Mutations in a minibinder against an Actinomycetota transcriptional repressor

The target was a transcriptional repressor from Actinomycetota: MARPSHVRDAVREVIADSSRHDWSIDDLTAELAARGVAADFSSVFRALAFLEAEGAVSRVELGDGKARFEPTHGHHEHVRCESCGAVAAVPGCLLEAARPEVERQTGFSITGHSLLFTGLCSECAR

The starting binder was: GEFDFLETYNAIANGKGTAEGAKKLLRSAKKREREYLRENRREIREAKSKKDREELREDKKEYLEGQEVMVAWIRRQIKKLKAKEARAAQ

A model of the two together, with the target as the first chain:
């Protein structure tokens, strides 16, 4: 079993090397194995928790109860196909344009939000 | 084996889990944590250098930070699955 710091560095590389925004822990575990890094589920989960605290990865809620992760980039939203489960990122934050008005109306300082669109992908909408 | 941690996790994550399965996952995670802590204490006690002991303490810190996140996630799944099962029983 690889040391915690080696697992952490490998997870960082896998996520940084990819355009995926929906990595599950078992996907990561399989990819690490393909790269010769021996890590079980809990080692990968612990590595992700460390990287999340660092701000290198972000946890994503896609409505399926699964723990999913993406590289931390500028803010964007997600859309999930209800039929096949496909996920796409929506560039730019639709809610940032509304943020000043929400702050003005409520008096709150907004520090974050969560938004998931659901619908049908082009294949499933036919 | 009698219980498969990864298989149980995957069932929960794919929407096919049960509250009982999630409770088993939690118990397994806590058992594994106790075993890790016992071994880590032994390794620190037997380490031959200050550098080796410090690395083992840092490994422990990283382990426990991740454990906390994993356990919190499992507990949320237990709550969700109990509610789902209660509604299905109506």
């Amino acid at each position: 079993m690889a040391r915690p710091s080696h697992v952490r560095d490998a997870v960082r590389e896998v996520i940084a090397d990819s355009s995926r925004h929906d990595w599950s822990i078992d996907d990561l575990t399989a990819e690490l194995a393909a790269r010769g890094v021996a890590a079980d589920f809990s080692s990968v989960f612990r590595a992700l928790a460390f990287l999340e605290a660092e701000g290198a990865v972000s946890r994503v809620e896609l409505g399926d109860g699964k723990a999913r992760f993406e590289p931390t980039h500028g803010h964007h939203e997600h859309v999930r196909c209800e039929s096949c489960g496909a996920v796409a990122a929506v560039p730019g934050c639709l809610l940032e344009a509304a943020r000043p008005e929400v702050e003005r109306q409520t008096g709150f300082s907004i520090t974050g939000h969560s938004l998931l669109f659901t619908g049908l992908c082009s294949e499933c909408a036919r | 084996g009698e219980f498969d941690f990864l298989e149980t996790y995957n069932a929960i994550a794919n929407g096919k889990g049960t509250a009982e399965g999630a409770k088993k996952l939690l118990r397994s995670a806590k058992k594994r944590e106790r075993e890790y802590l016992r071994e880590n204490r032994r390794e620190i006690r037997e380490a031959k250098s200050k550098k080796d002991r410090e690395e083992l303490r840092e490994d422990k810190k990283e382990y426990l930070e991740g454990q906390e996140v994993m356990v919190a996630w499992i507990r949320r799944q237990i709550k969700k699955l109990k509610a789902k099962e209660a509604r299905a029983a109506q």

Every structure and outcome here was predicted by computation, and none was measured at the bench.

1. N10→T, in the binder's first helix, decreased predicted affinity relative to the starting design. The asparagine had only grazed target D26, yet with threonine the binder could not be placed reliably. So faint a contact did not readily explain the loss.

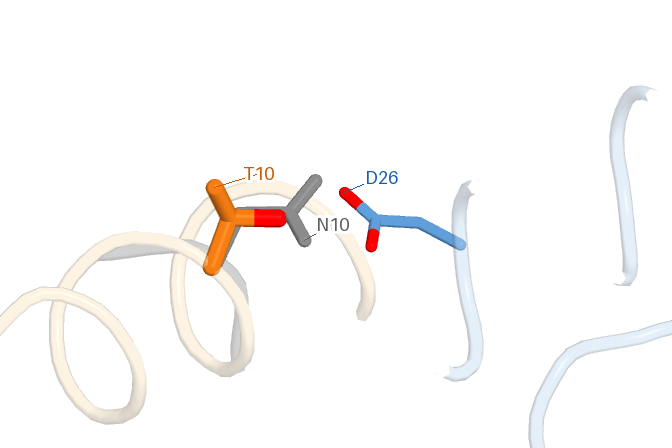
N10→T beside target D26, with the old side chain in gray, the new one in orange and the target in blue. These views use one predicted model apiece and draw its polar contacts as dashes; only those that persist from model to model count as bonds in the text.

2. A13→E left predicted affinity about the same and was not kept. On helix 1, the alanine had rested against target K66, whereas the glutamate hydrogen-bonded to the backbone of target A67, apparently an even trade.

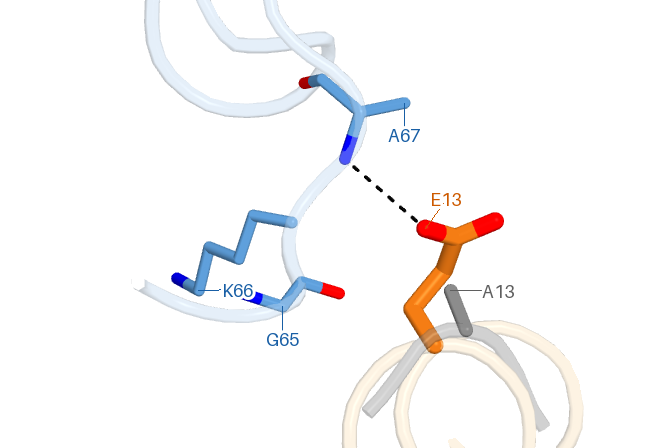
A13→E with target G65, K66 and A67.

3. With L6→F, predicted affinity decreased. The helix 1 leucine had lain against target D26 and F41, and the mutant gave no dependable pose. A rigid ring may have fitted that surface less easily than an aliphatic chain.

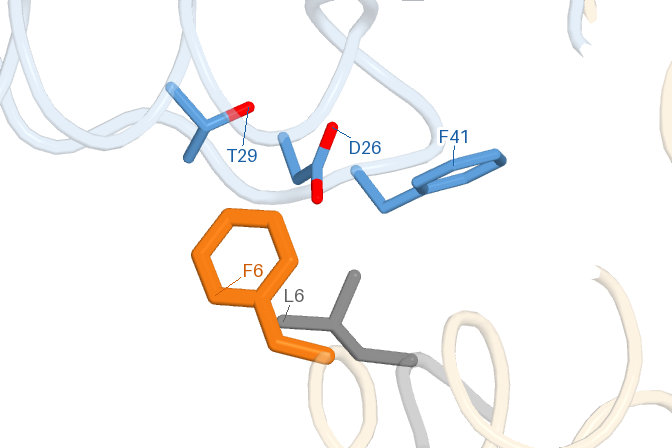
L6→F with target D26, T29 and F41.

4. N10→L + R32→K decreased predicted affinity, so the starting design remained the running best. Binder N10 had brushed target D26, and R32 on helix 2 had formed a salt bridge with target D40. Lysine preserved the charge, but the binding mode became uncertain, and neither mutation could be blamed alone.

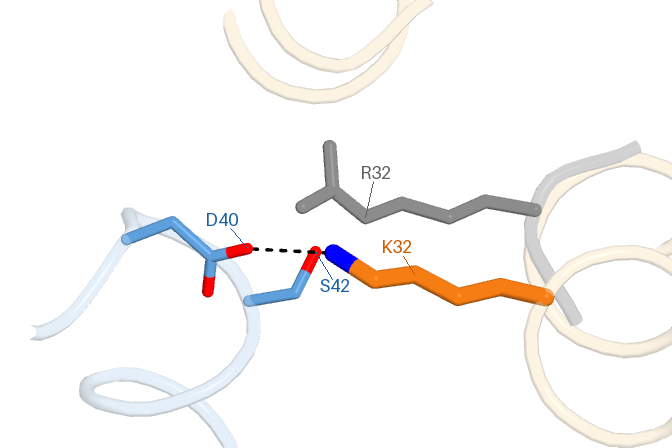
R32→K with target D40 and S42.

5. F5→P + L6→M increased predicted affinity, and this candidate became the running best. Proline, near the start of helix 1, gave up most of the phenylalanine's contact with target F41. Methionine held on to target D26 and F41 and also reached I25 and T29, while binder N10 gained a hydrogen bond to target D26. A flexible chain next to a smaller neighbour may have let the helix settle better, although the two effects were not separated.

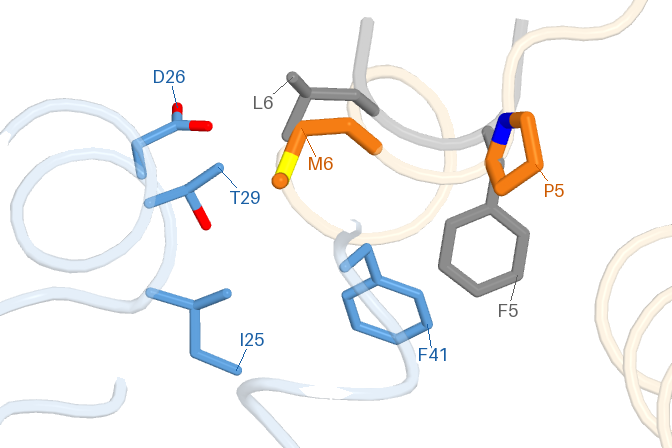
F5→P + L6→M with target I25, D26, T29 and F41.

6. Predicted affinity decreased sharply with N10→V + M70→Y, and no reliable pose emerged. Valine could not supply the asparagine's hydrogen bond to target D26. On helix 3, tyrosine put a stiff, polar-tipped ring where methionine had fitted against target F41, S42 and F45. Either change could have been responsible.

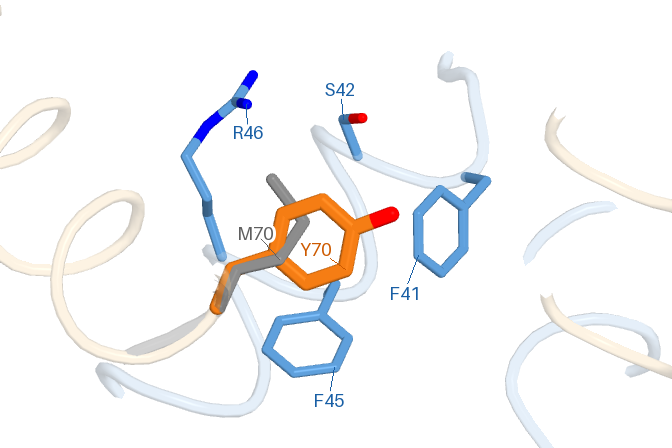
M70→Y with target F41, S42, F45 and R46.

7. S28→F + Y63→F brought an increase in predicted affinity, and both mutations were carried forward. On helix 2, position 28 went from no consistent contact to a light touch on target D40, F41 and S42. On helix 3, the ring at 63 stayed against target R46 and, without its hydroxyl, also met target P4, as did binder Y36. Better nonpolar packing around that proline was a plausible reason.

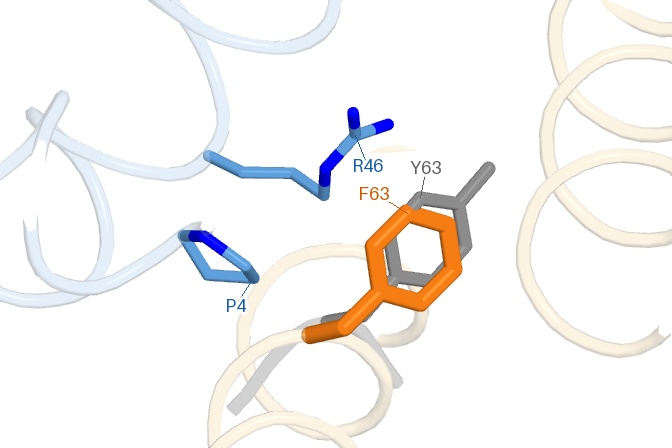
Y63→F with target P4 and R46.

8. Y9→W + F63→D caused a large decrease in predicted affinity, and the binder shifted on the target. The tryptophan on helix 1 kept target I25 and F45 but exchanged F41 for R59, A67 and F69. The aspartate formed a salt bridge with target R46, while both it and binder Y36 lost target P4. The new contacts apparently did not repay the disturbed packing.

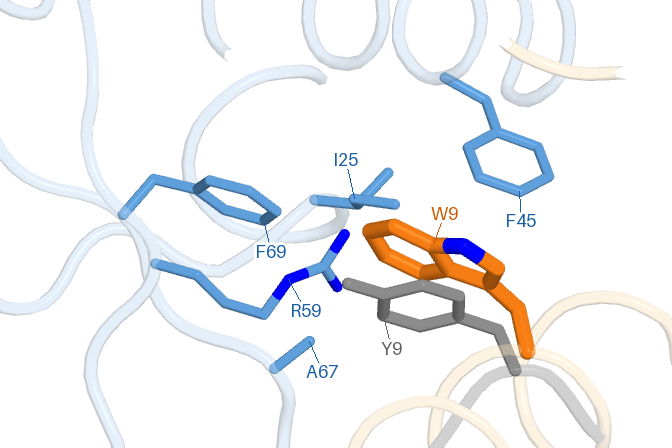
Y9→W with target I25, F45, R59, A67 and F69.

9. With N14→T, predicted affinity increased greatly, giving a new running best. The asparagine on helix 1 had only skimmed the target loop at G65 and K66, whereas threonine sat against both. Binder N10 now met target K66 too, and binder Y9 gained contact with target A67 and a hydrogen bond to target R59. A few contacts lapsed, including binder M6 with target T29. The compact, branched threonine seemed to seat this helix more snugly against the loop.

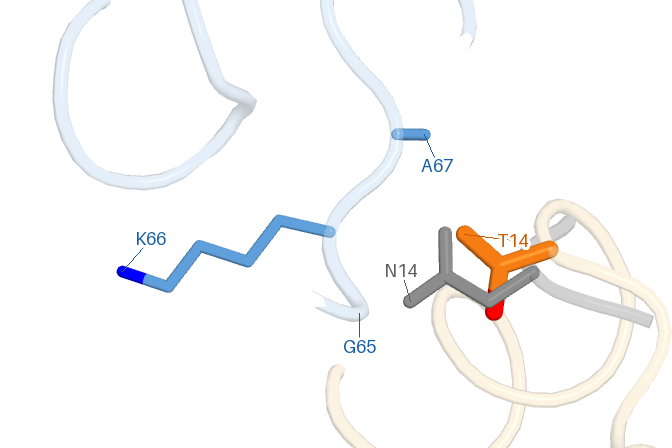
N14→T with target G65, K66 and A67.

10. D59→E + M70→F, both on helix 3, made no real difference to predicted affinity and were set aside. Glutamate reproduced the aspartate's salt bridge to target R3 and its packing against R3 and P4. Phenylalanine covered target F45 and R46, as methionine had, and added A49. Binder Y9 and F28 both lost target F41, however, so gains and losses may have cancelled.

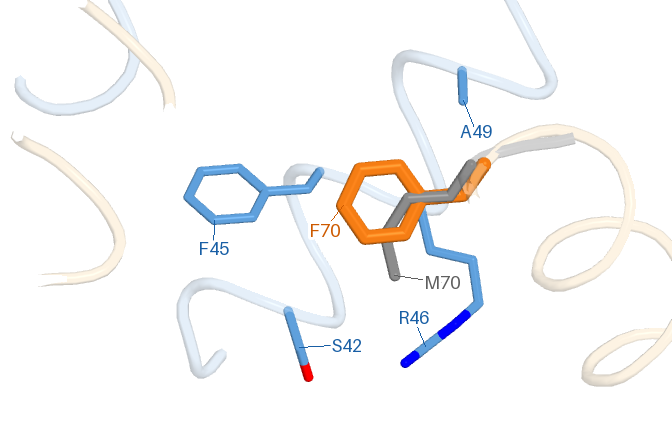
M70→F with target S42, F45, R46 and A49.

11. N10→H decreased predicted affinity steeply. In the running best, the asparagine lay against target K66 and hydrogen-bonded to the backbone of target A67. Histidine kept only the K66 contact, and binder Y9 lost its hold on target R59 and A67. The ring probably could not match the small amide's hydrogen-bonding geometry.

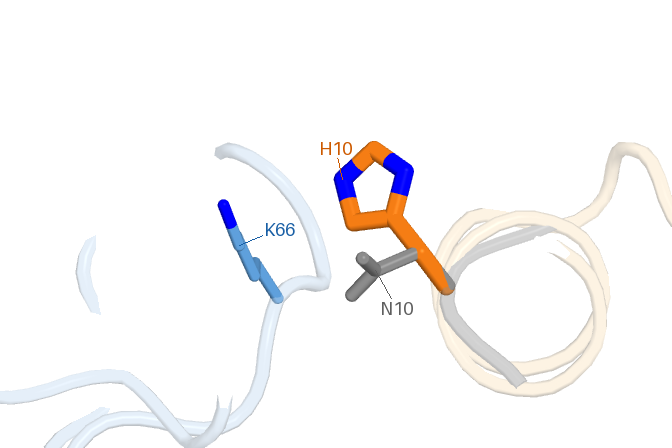
N10→H with target K66.

12. A large decrease in predicted affinity followed I74→F on helix 3. Both side chains leaned on target F45, so the contacts did not explain the result. The ring may simply have been too bulky for the space.

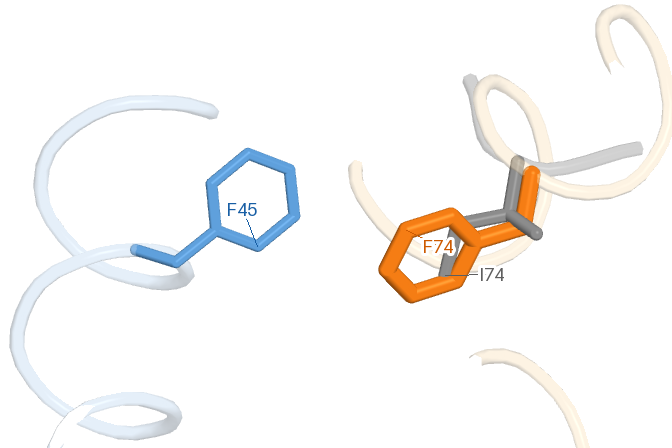
I74→F with target F45.

13. Predicted affinity held steady with F28→S + D59→E, and the running best stood. Serine gave up the ring's packing against target F41 and S42, while binder L25 picked up contact with target F41. Glutamate again preserved the salt bridge to target R3. The ring at 28 thus looked dispensable, which hinted that Y63→F had mattered more in candidate 7.

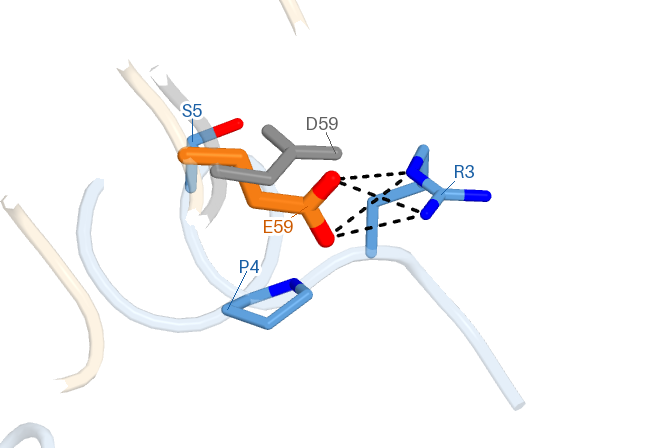
D59→E with target R3, P4 and S5.

14. T14→E + D59→T strongly decreased predicted affinity. Glutamate lost the threonine's contact with target G65 and only grazed K66, despite its complementary charge, and binder Y9 let go of target R59 and A67. Threonine at 59 still touched target P4 but had no charge to pair with R3. Two separate patches suffered at once, leaving each one's share unclear.

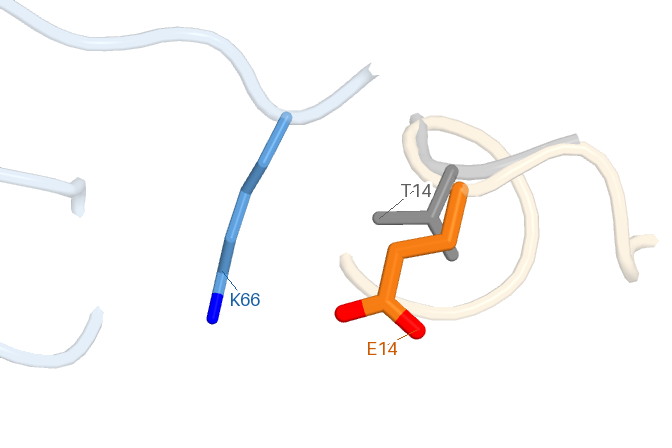
T14→E with target K66.

15. For Y9→V + T14→Y, predicted affinity decreased. Valine retained target F41 and F45 but no longer reached I25 or A67, and it had no hydroxyl for R59. The tyrosine at 14 lay along target G63, D64 and G65, leaving K66. This different grip on the loop apparently did not make up for what was lost.

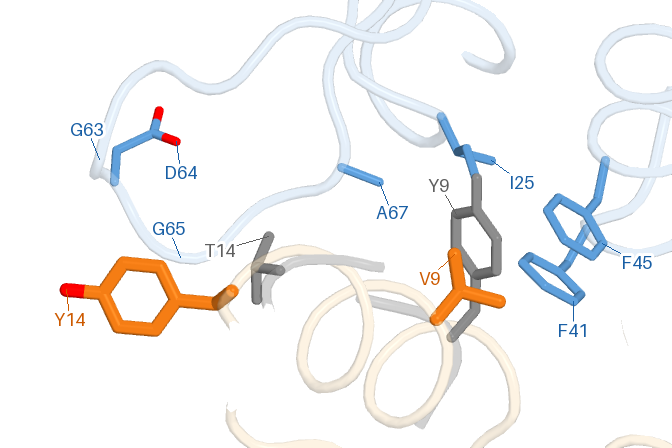
Y9→V + T14→Y with target I25, F41, F45, G63, D64, G65 and A67.

16. T14→A + L25→Y decreased predicted affinity by a wide margin. Alanine kept target G65, but both it and binder N10 lost target K66. On helix 2, the leucine had brushed target F41 and F45; tyrosine settled against F45, while binder F28 lost target F41 and S42. A looser loop contact, crowding by the new ring, or both could have accounted for the drop.

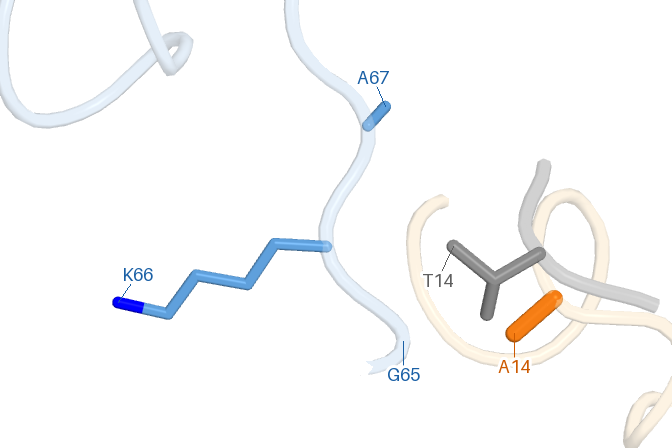
T14→A with target G65, K66 and A67.

17. With Y9→W + R32→H, predicted affinity decreased greatly. Tryptophan kept all of the tyrosine's packing partners and added target F69, but lost the hydrogen bond to target R59. Histidine traded the salt bridge with target D40 for contact with S42 and a hydrogen bond to R46. The original polar pairings may have been worth more than their replacements, though neither mutation was tested alone.

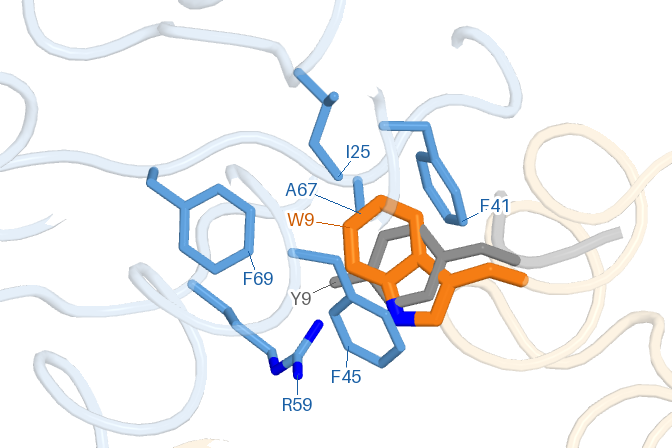
Y9→W with target I25, F41, F45, R59, A67 and F69.

18. F63→D + E65→L, both on helix 3, decreased predicted affinity. Aspartate stayed against target P4 and R46 and added a salt bridge to the latter. Leucine gave up the glutamate's salt bridge to target R8 and only skimmed A49, F50 and A53. Over on helix 1, binder Y9 and N10 lost their hydrogen bonds to the target, suggesting that the disturbance had spread across the interface.

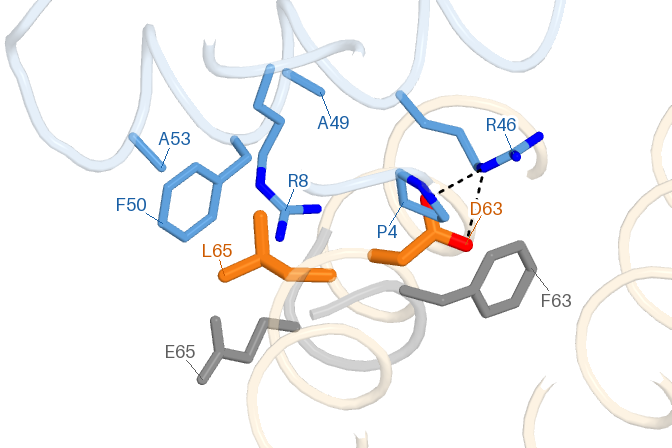
F63→D + E65→L with target P4, R8, R46, A49, F50 and A53.

The best design overall was candidate 9, which carried F5→P + L6→M + N14→T + S28→F + Y63→F. Its interface was confidently modelled, and its predicted affinity was far above that of the start. Its sequence was: GEFDPMETYNAIATGKGTAEGAKKLLRFAKKREREYLRENRREIREAKSKKDREELREDKKEFLEGQEVMVAWIRRQIKKLKAKEARAAQ

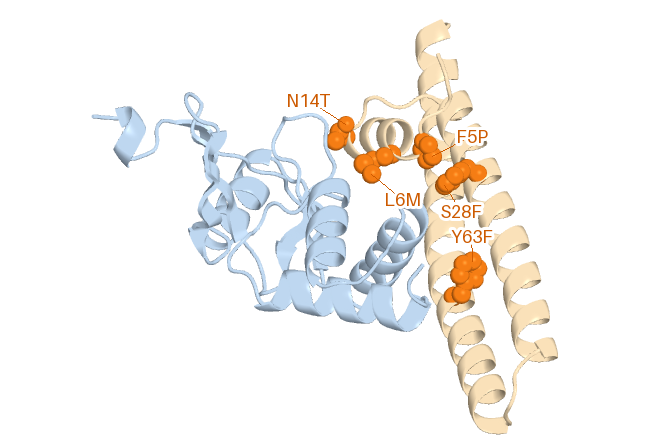
The final complex, with the target in pale blue, the binder in pale orange and the side chains that differ from the start as orange spheres.

Taken together, the predictions favored well-fitted nonpolar cover for target F41 and F45, supplied by binder P5, M6, Y9, M70, W73 and I74. At the target's G65 to A67 loop they favored compact polar side chains: threonine at binder 14, the only mutation shown to help alone, and asparagine at 10 to bond to the backbone. Tyrosine at binder 9 linked these patches and hydrogen-bonded to target R59. Elsewhere the preferred design placed phenylalanine at 63 against target P4 and R46 and matched the target's charges, with arginine at 32 for D40, an acid at 59 for R3 (either length seemed to serve), and glutamates at 62 and 65 for R8.

The predictions disfavored phenylalanine at binder 6 or 74 and every candidate that replaced N10. Candidates that replaced binder Y9 or T14, put aspartate at 63, or removed the charge at 32, 59 or 65 also fared worse, though always with a second mutation present. Extra bulk generally did not pay when an existing hydrogen bond or salt bridge was lost with it.